Engineer: What are the two starting sequences?

Analyst: The target is a phage P1-related protein from Eubacteriales, possibly one domain of it.
Target sequence: MPESPSWLPEIIKLEDYGGDWGRFIESIYQCFRTDFVDNTAFFQSLRVAIQREPMLNGKEETFWHIVTCEDENKCRYPDLRRCERIRWPKAILDNFSDKHIKIWETVRGRDKRTTIWFEPLDYVVILSNKRNYYLLITAYCVTNKSKRAKLKKEYERSLKG
The binder is a 63-residue minibinder.
Starting binder sequence: NKAEQRARLKKRAQKLAKRFGMTPSQAKDLFDNFLMINASFVEFKELGLDEPFKGYDDDSDDD

Here is the predicted structure of the unmutated complex.
Amino acid sequence: MPESPSWLPEIIKLEDYGGDWGRFIESIYQCFRTDFVDNTAFFQSLRVAIQREPMLNGKEETFWHIVTCEDENKCRYPDLRRCERIRWPKAILDNFSDKHIKIWETVRGRDKRTTIWFEPLDYVVILSNKRNYYLLITAYCVTNKSKRAKLKKEYERSLKG
Amino acid sequence: NKAEQRARLKKRAQKLAKRFGMTPSQAKDLFDNFLMINASFVEFKELGLDEPFKGYDDDSDDD
Repeated sequence: MPESPSWLPEIIKLEDYGGDWGRFIESIYQCFRTDFVDNTAFFQSLRVAIQREPMLNGKEETFWHIVTCEDENKCRYPDLRRCERIRWPKAILDNFSDKHIKIWETVRGRDKRTTIWFEPLDYVVILSNKRNYYLLITAYCVTNKSKRAKLKKEYERSLKG
Repeated sequence: NKAEQRARLKKRAQKLAKRFGMTPSQAKDLFDNFLMINASFVEFKELGLDEPFKGYDDDSDDD
């Protein structure tokens, strides 16, 4: 088994909740709430905000973006791997100086984005660069070789620019 | 096309419920949760609030 760095929290498994989806999702949300709502998260000394509206079941839009994904038919589902890793975005932001974390900026229209890739376990955090803070857009696992290759090329391109 | 979406969500919820040995009540709660999530994201997009998040919604990381 590959070893996780000491700063990376263990995943939170649905199995430990006996399949009780409601209790699982509430527990996952409390982690997100601690990391990004009740306390201020920081990245490189600037605060990290989240998108609140629209709320669903009292939970912010960013939470739902992190824990769900869409398939090719535009059906949206909870993503268990994202749910299990809900504490990873904050941990990665706190430990951005780790030598295995790759960080780069890209431009998207009038918006600038920061991509933070924890390459050994293929986890990515996406921030939008605002004037004096960051907005947490989403976070996800890299499970596709094609997308991983695209990420790597993006990173390599950023080193030359 | 709501009927097709509902059927796909139900099938996905049944698959997950079977994988984790959920009771029928738990499986129903899961399916209801899927419906609410999808309705909320439709609203999010219709209100035009989704522009900053585009390009990450269609990622099939779960695959």

Engineer: Where do they meet?

Analyst: The binder's first two helices cover a mixed surface. On the target, W21, W64, Y77 and P78 offer aromatic and greasy contacts, E70 and D71 are acidic, and R76, R108 and R113 are basic. At the centre, binder F34, I37 and F41 lie against target W64, Y77 and P78, while binder K45 forms a salt bridge with target E70. The short third helix and the tail reach R108, R113, I137 and K147. All structures here are computed models, and every change in binding is a prediction, not a measurement.

Engineer: The first variant carries E51Q and F53L in helix 3, plus D61F and D62N in the tail. How does it fare?

Analyst: It is inferior by the score, so the starting design remains the incumbent. E51's backbone H-bond to target R108 disappears. F53 touches target Q51, H65 and I137, but L53 keeps only H65. F61 gains contact with target C69 and Y77, while N62 finds no steady partner. The pose also shifts. Leucine's lack of an aromatic ring may contribute, but four mutations change together.

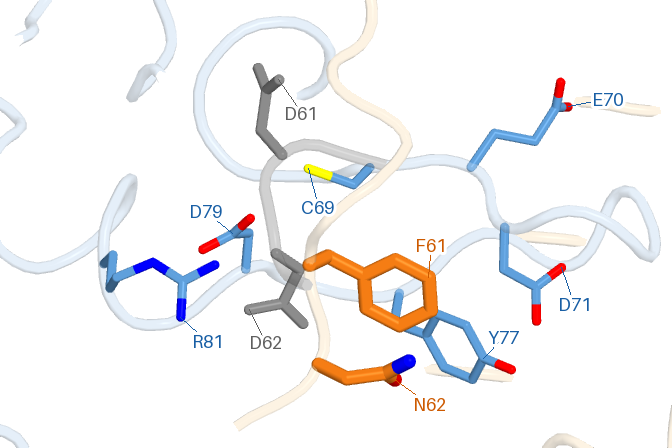
Close-up of D61F and D62N, with the old side chains in gray, the new ones in orange and target residues C69, E70, D71, Y77, D79 and R81 in blue; the old binder is laid onto the new pose. Each close-up shows one of several predicted models, with close polar atoms joined by dashes; the text goes by what most predictions agree on, which may be fewer bonds.

Engineer: Next is Q26R alone, at the start of helix 2, near target G18, G19 and D20.

Analyst: The predicted effect is positive, and R26 is carried forward in the new incumbent. Q26 sits close to those three residues without a firm contact, whereas R26 settles against D20. Arginine's positive charge beside an acidic residue is a likely reason in this context.

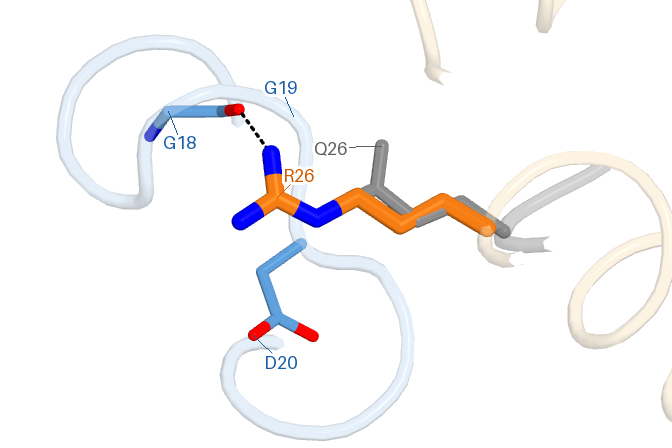
Close-up of Q26R with target residues G18, G19 and D20.

Engineer: Now K45R, P52I, Y56D and S60P together. What do the original residues do?

Analyst: This variant is far inferior by the score, and the incumbent stays. K45 pairs with target E70, P52's backbone H-bonds to target R113, Y56 covers target I126, I137 and T138, and S60 touches target C69 and H-bonds to Y77. The model gives no dependable pose for the variant, so its new contacts can't be read. Proline lacks serine's hydroxyl, which may cost the Y77 bond, but the four mutations can't be separated.

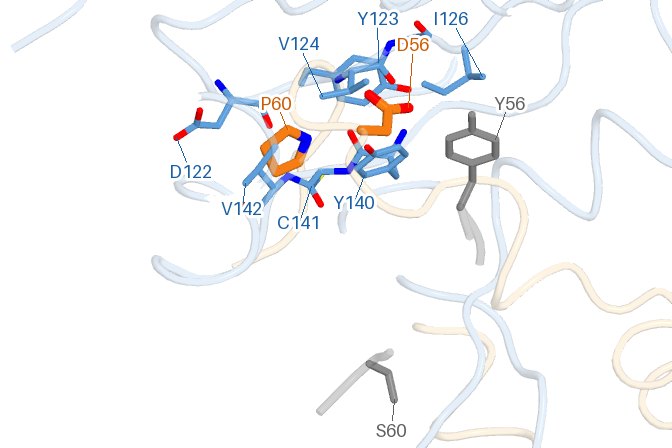
Close-up of Y56D and S60P with target residues D122, Y123, V124, V125, I126, Y140, C141 and V142, the variant laid onto the earlier design's pose.

Engineer: And I37V with N38H, in the middle of helix 2?

Analyst: The modelled interface deteriorates sharply, and neither mutation is kept. In the incumbent, I37 fills space among target L56, W64, T68, R76 and P78, and N38 H-bonds to the backbone of target R76. Again no trustworthy pose emerges, so the contacts don't explain the loss or show which mutation matters.

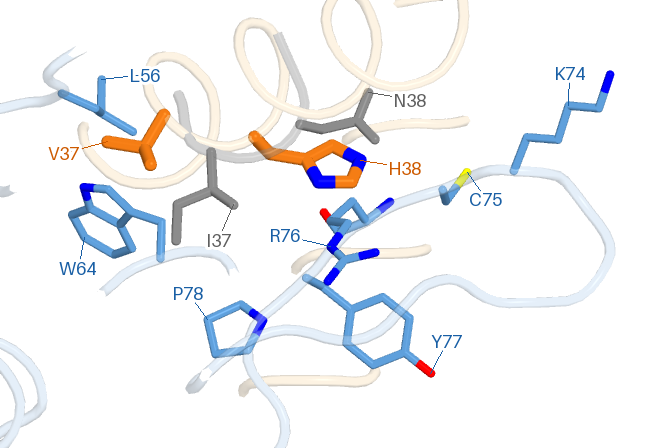
Close-up of I37V and N38H with target residues L56, W64, K74, C75, R76, Y77 and P78, the variant laid onto the earlier design's pose.

Engineer: What about F20H, near the end of helix 1?

Analyst: The score is essentially unchanged, so F20 stays. Phenylalanine lies against target L14, E15 and L80; histidine keeps only L14. Elsewhere, binder M22 reaches target W21, D58 forms a salt bridge with target K147, and D59 gains a backbone bond with target E70. Those gains may offset the smaller contact at 20.

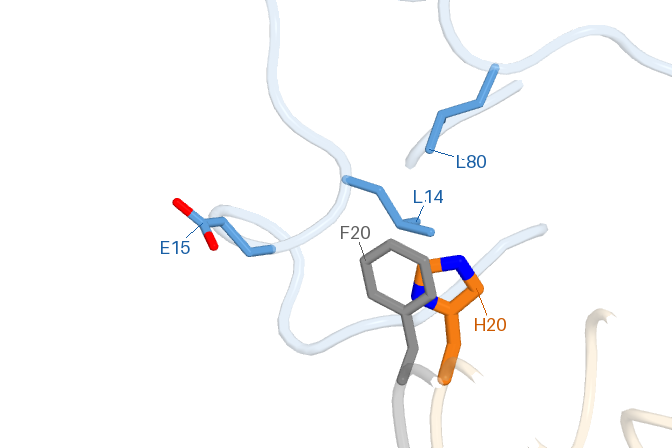
Close-up of F20H with target residues L14, E15 and L80.

Engineer: The following variant combines S25A, N33F and N38H in helix 2 with Y56D in the loop after helix 3.

Analyst: It is superior by the score, and all four mutations enter the incumbent. Position 25 has no steady target contact before or after. N33 H-bonds to target W21, while F33 spreads over W21, I25, W64 and P78. H38 keeps the H-bond to the backbone of R76 and adds contact with C75. D56 gives up Y56's greasy contacts for salt bridges with target R108 and R113. Binder Q5 and R8 also gain H-bonds to target N73. Aromatic contact at 33 and opposite charges at 56 both plausibly help, but the gain belongs to the set.

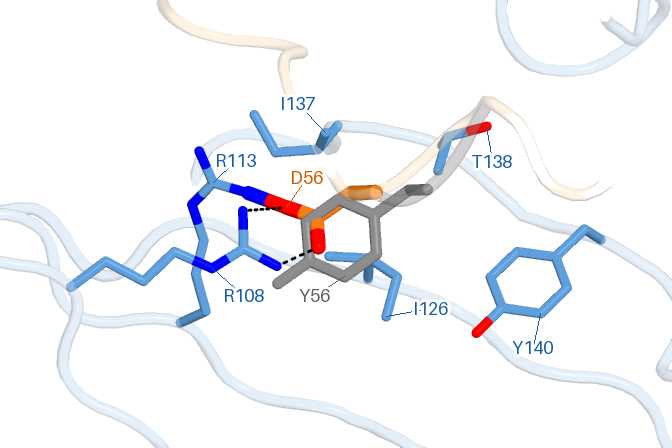
Close-up of Y56D with target residues R108, R113, I126, I137, T138 and Y140.

Engineer: D63H changes the last residue. Does it matter?

Analyst: The prediction barely moves, and D63 stays. Neither side chain has a steady target contact, which fits the flat result.

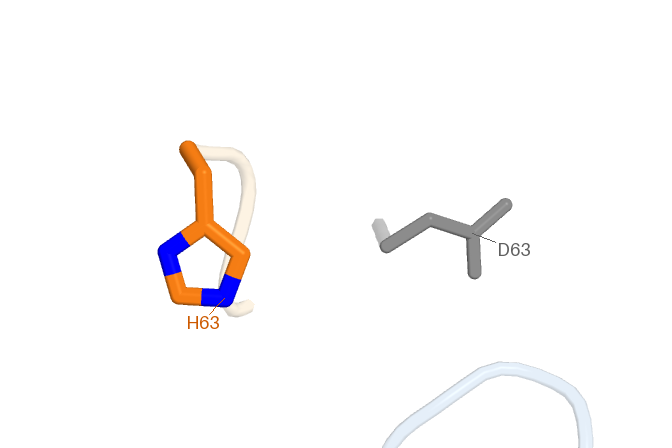
Close-up of D63H, the old binder laid onto the new pose, with no target residue close enough to be drawn.

Engineer: D61S removes a tail charge close to target D79.

Analyst: It scores about level with the incumbent, which stays. D61 touches target T143 but sits near the like charge of D79; S61 H-bonds to D79 instead. Meanwhile binder R8 loses its salt bridge with target E72, and R26 its H-bond to the backbone of G18. Relief from repulsion may be balanced by those losses.

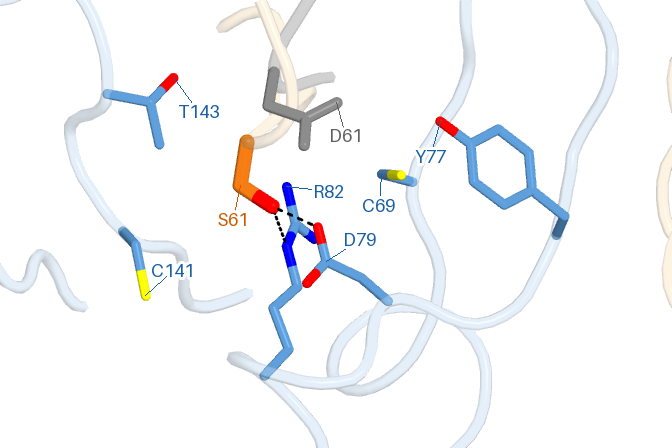
Close-up of D61S with target residues C69, Y77, D79, R82, C141 and T143.

Engineer: F53Y adds a hydroxyl in helix 3.

Analyst: No meaningful change is predicted, so F53 remains. Y53 still rests on target H65 and I137 but loses Q51 and E61. Keeping an aromatic ring probably preserves much of the contact.

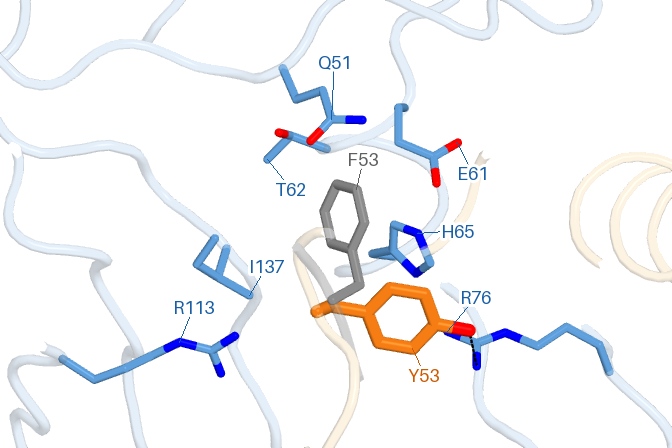
Close-up of F53Y with target residues Q51, E61, T62, H65, R76, R113 and I137.

Engineer: And P52V, one position earlier?

Analyst: This too is a near tie, and P52 stays. The link to target R113 comes from the binder's backbone and survives the mutation, which likely explains the tolerance.

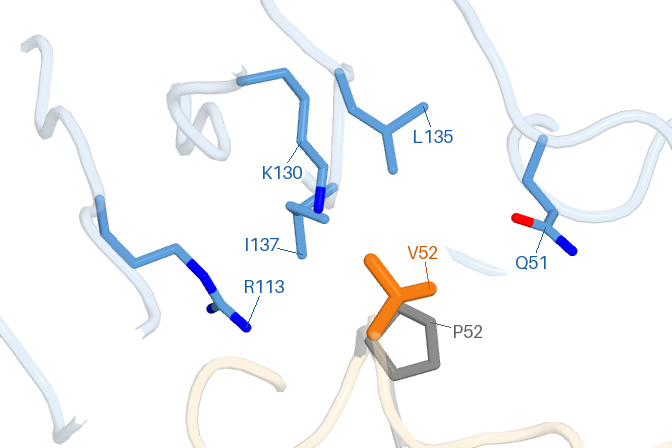
Close-up of P52V with target residues Q51, R113, K130, L135 and I137.

Engineer: R8N and R26Y replace two arginines at once, one in each long helix.

Analyst: The predicted effect is negative, and both arginines stay. N8 keeps H-bonds to target D71 and N73 but loses the salt bridges with D71 and E72. Y26 gives up D20 for W21 and the backbones of G19 and W21. Losing positive charge at 8 beside acidic residues may hurt, though the pair isn't separated.

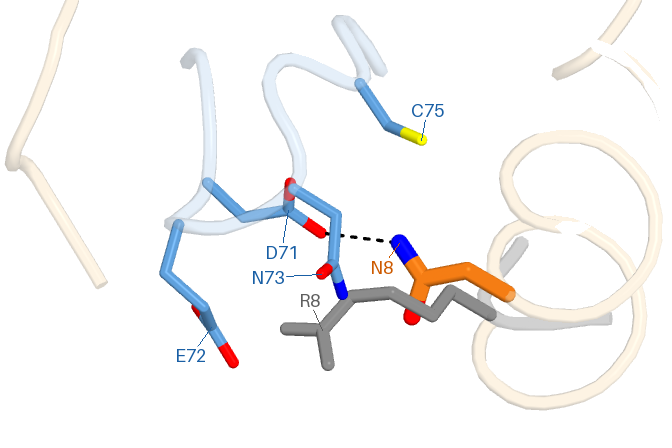
Close-up of R8N with target residues D71, E72, N73 and C75.

Engineer: K45F and D59N come next, in helix 2 and the tail.

Analyst: The variant is far inferior by the score, and the incumbent holds. K45's salt bridge with target E70 vanishes, and F45 finds no steady contact. N59 does lie against E70, but binder F41 loses target H65 and F44 loses E61. Phenylalanine has no charge to offer E70, a likely part of the cost, though D59N may contribute.

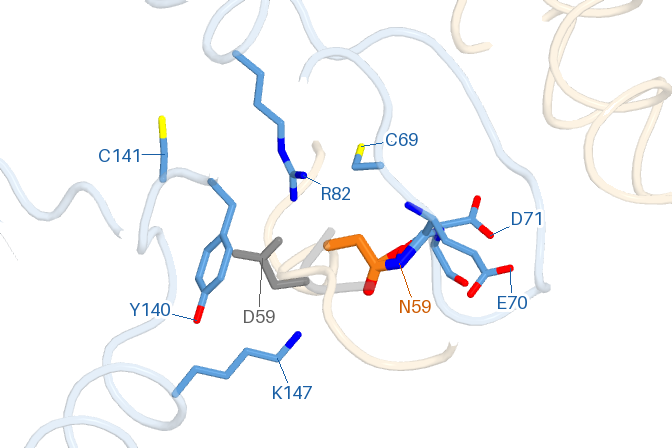
Close-up of D59N with target residues C69, E70, D71, R82, Y140, C141 and K147.

Engineer: R26Q restores the original residue at 26, and P52I accompanies it.

Analyst: The modelled interface improves, and both mutations are carried forward. Q26 loses the salt bridge with target D20 but H-bonds to the backbones of G18 and G19. I52 keeps the backbone H-bond to R113, and binder G55's backbone gains one to R108. Glutamine's polar side chain suits that exposed backbone, but the contacts don't show which mutation brings the gain.

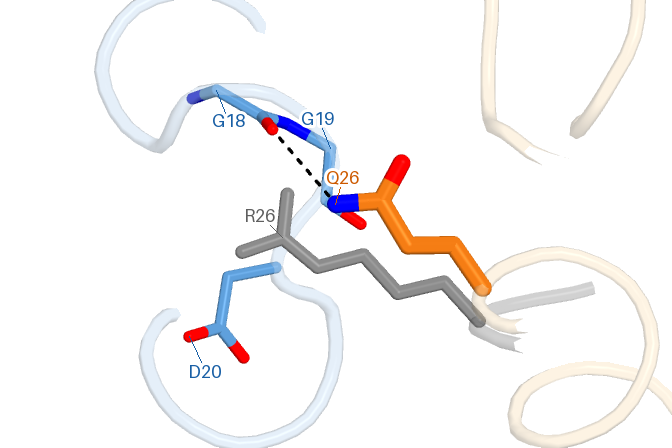
Close-up of R26Q with target residues G18, G19 and D20.

Engineer: Q5R, R19H, F33Q and S40A are spread over both long helices.

Analyst: The modelled interface deteriorates markedly, and none is kept. R5 retains target C75 but loses the H-bond to N73's backbone. H19 has no steady contact, and A40 still touches L56. Q33 keeps W21 but loses I25, W64 and P78. Swapping a large aromatic for a polar chain at 33 is a plausible main cost, but not an isolated one.

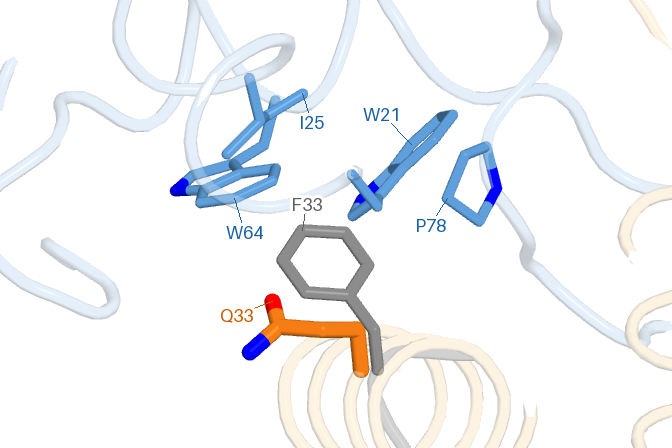
Close-up of F33Q with target residues W21, I25, W64 and P78.

Engineer: R12K comes with D61S.

Analyst: The two designs are nearly indistinguishable by the score, so the incumbent stays. K12 keeps the salt bridge with target D71 and the contact with Y77, losing only the H-bond to Y77. S61 again H-bonds to D79. Retaining the positive charge at 12 probably softens the change.

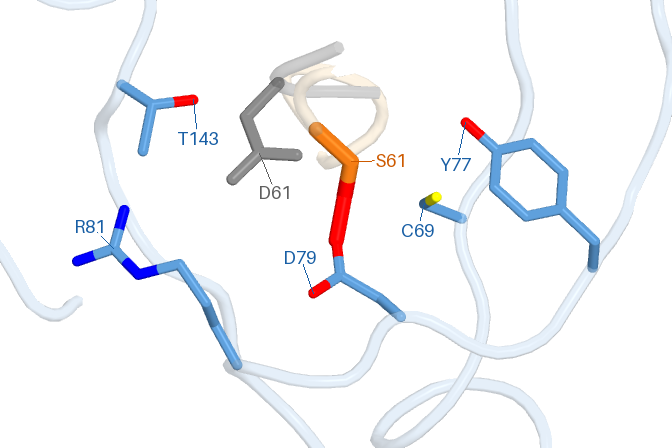
Close-up of D61S with target residues C69, Y77, D79, R81 and T143.

Engineer: And I37V with D61S?

Analyst: The predicted effect is neutral, and neither is adopted. V37 still meets target W64 and R76 but loses P78, while S61 has no firm contact. Valine is smaller but still greasy, which may be enough here.

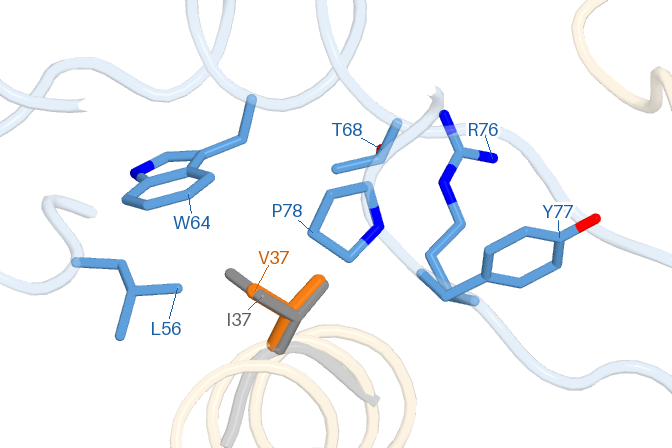
Close-up of I37V with target residues L56, W64, T68, R76, Y77 and P78.

Engineer: Which design finishes on top?

Analyst: The incumbent from R26Q with P52I. Against the start it carries S25A, N33F, N38H, P52I and Y56D, with Q26 back in place, and it is far superior by the score.
Final binder sequence: NKAEQRARLKKRAQKLAKRFGMTPAQAKDLFDFFLMIHASFVEFKELGLDEIFKGDDDDSDDD

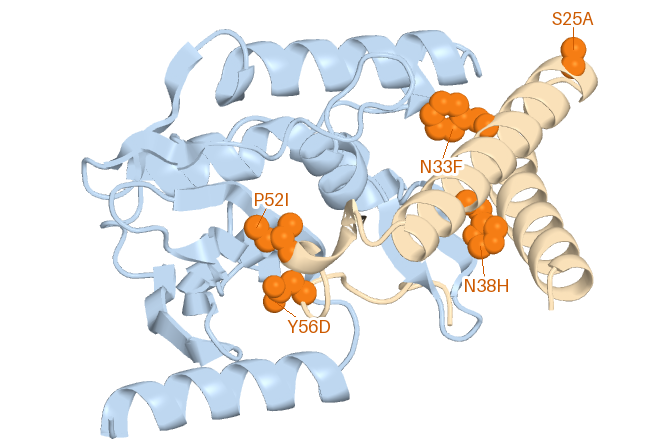
The whole final complex, with the target in pale blue, the binder in pale orange and the side chains that differ from the start as orange spheres.

Engineer: So what does this target want from a binder?

Analyst: The predictions favor a large aromatic at 33, over target W21, I25, W64 and P78, backed by greasy side chains at 34, 37 and 41. Valine at 37 is tolerated in one pairing but not in another. They favor lysine at 45 facing E70: both variants that change it fall far behind, though always with other mutations. A positive charge at 12 suits D71, and arginine at 8 looks useful beside N73.

At 53, keep an aromatic; tyrosine holds level, while leucine appears only in a losing set. Aspartate at 56 can pair with R108 and R113. It also appears in one poor combination, so its company matters. Position 52 works mainly through its backbone and accepts proline, valine or isoleucine. Position 26 depends on context: arginine helps early, yet glutamine returns in the best design.

Avoid a polar residue at 33 and loss of charge at 45, and be wary of proline at 60, where serine H-bonds to Y77. Positions 61 and 63 offer little: serine at 61 and histidine at 63 leave the prediction flat. Whether any of these designs truly binds remains unknown.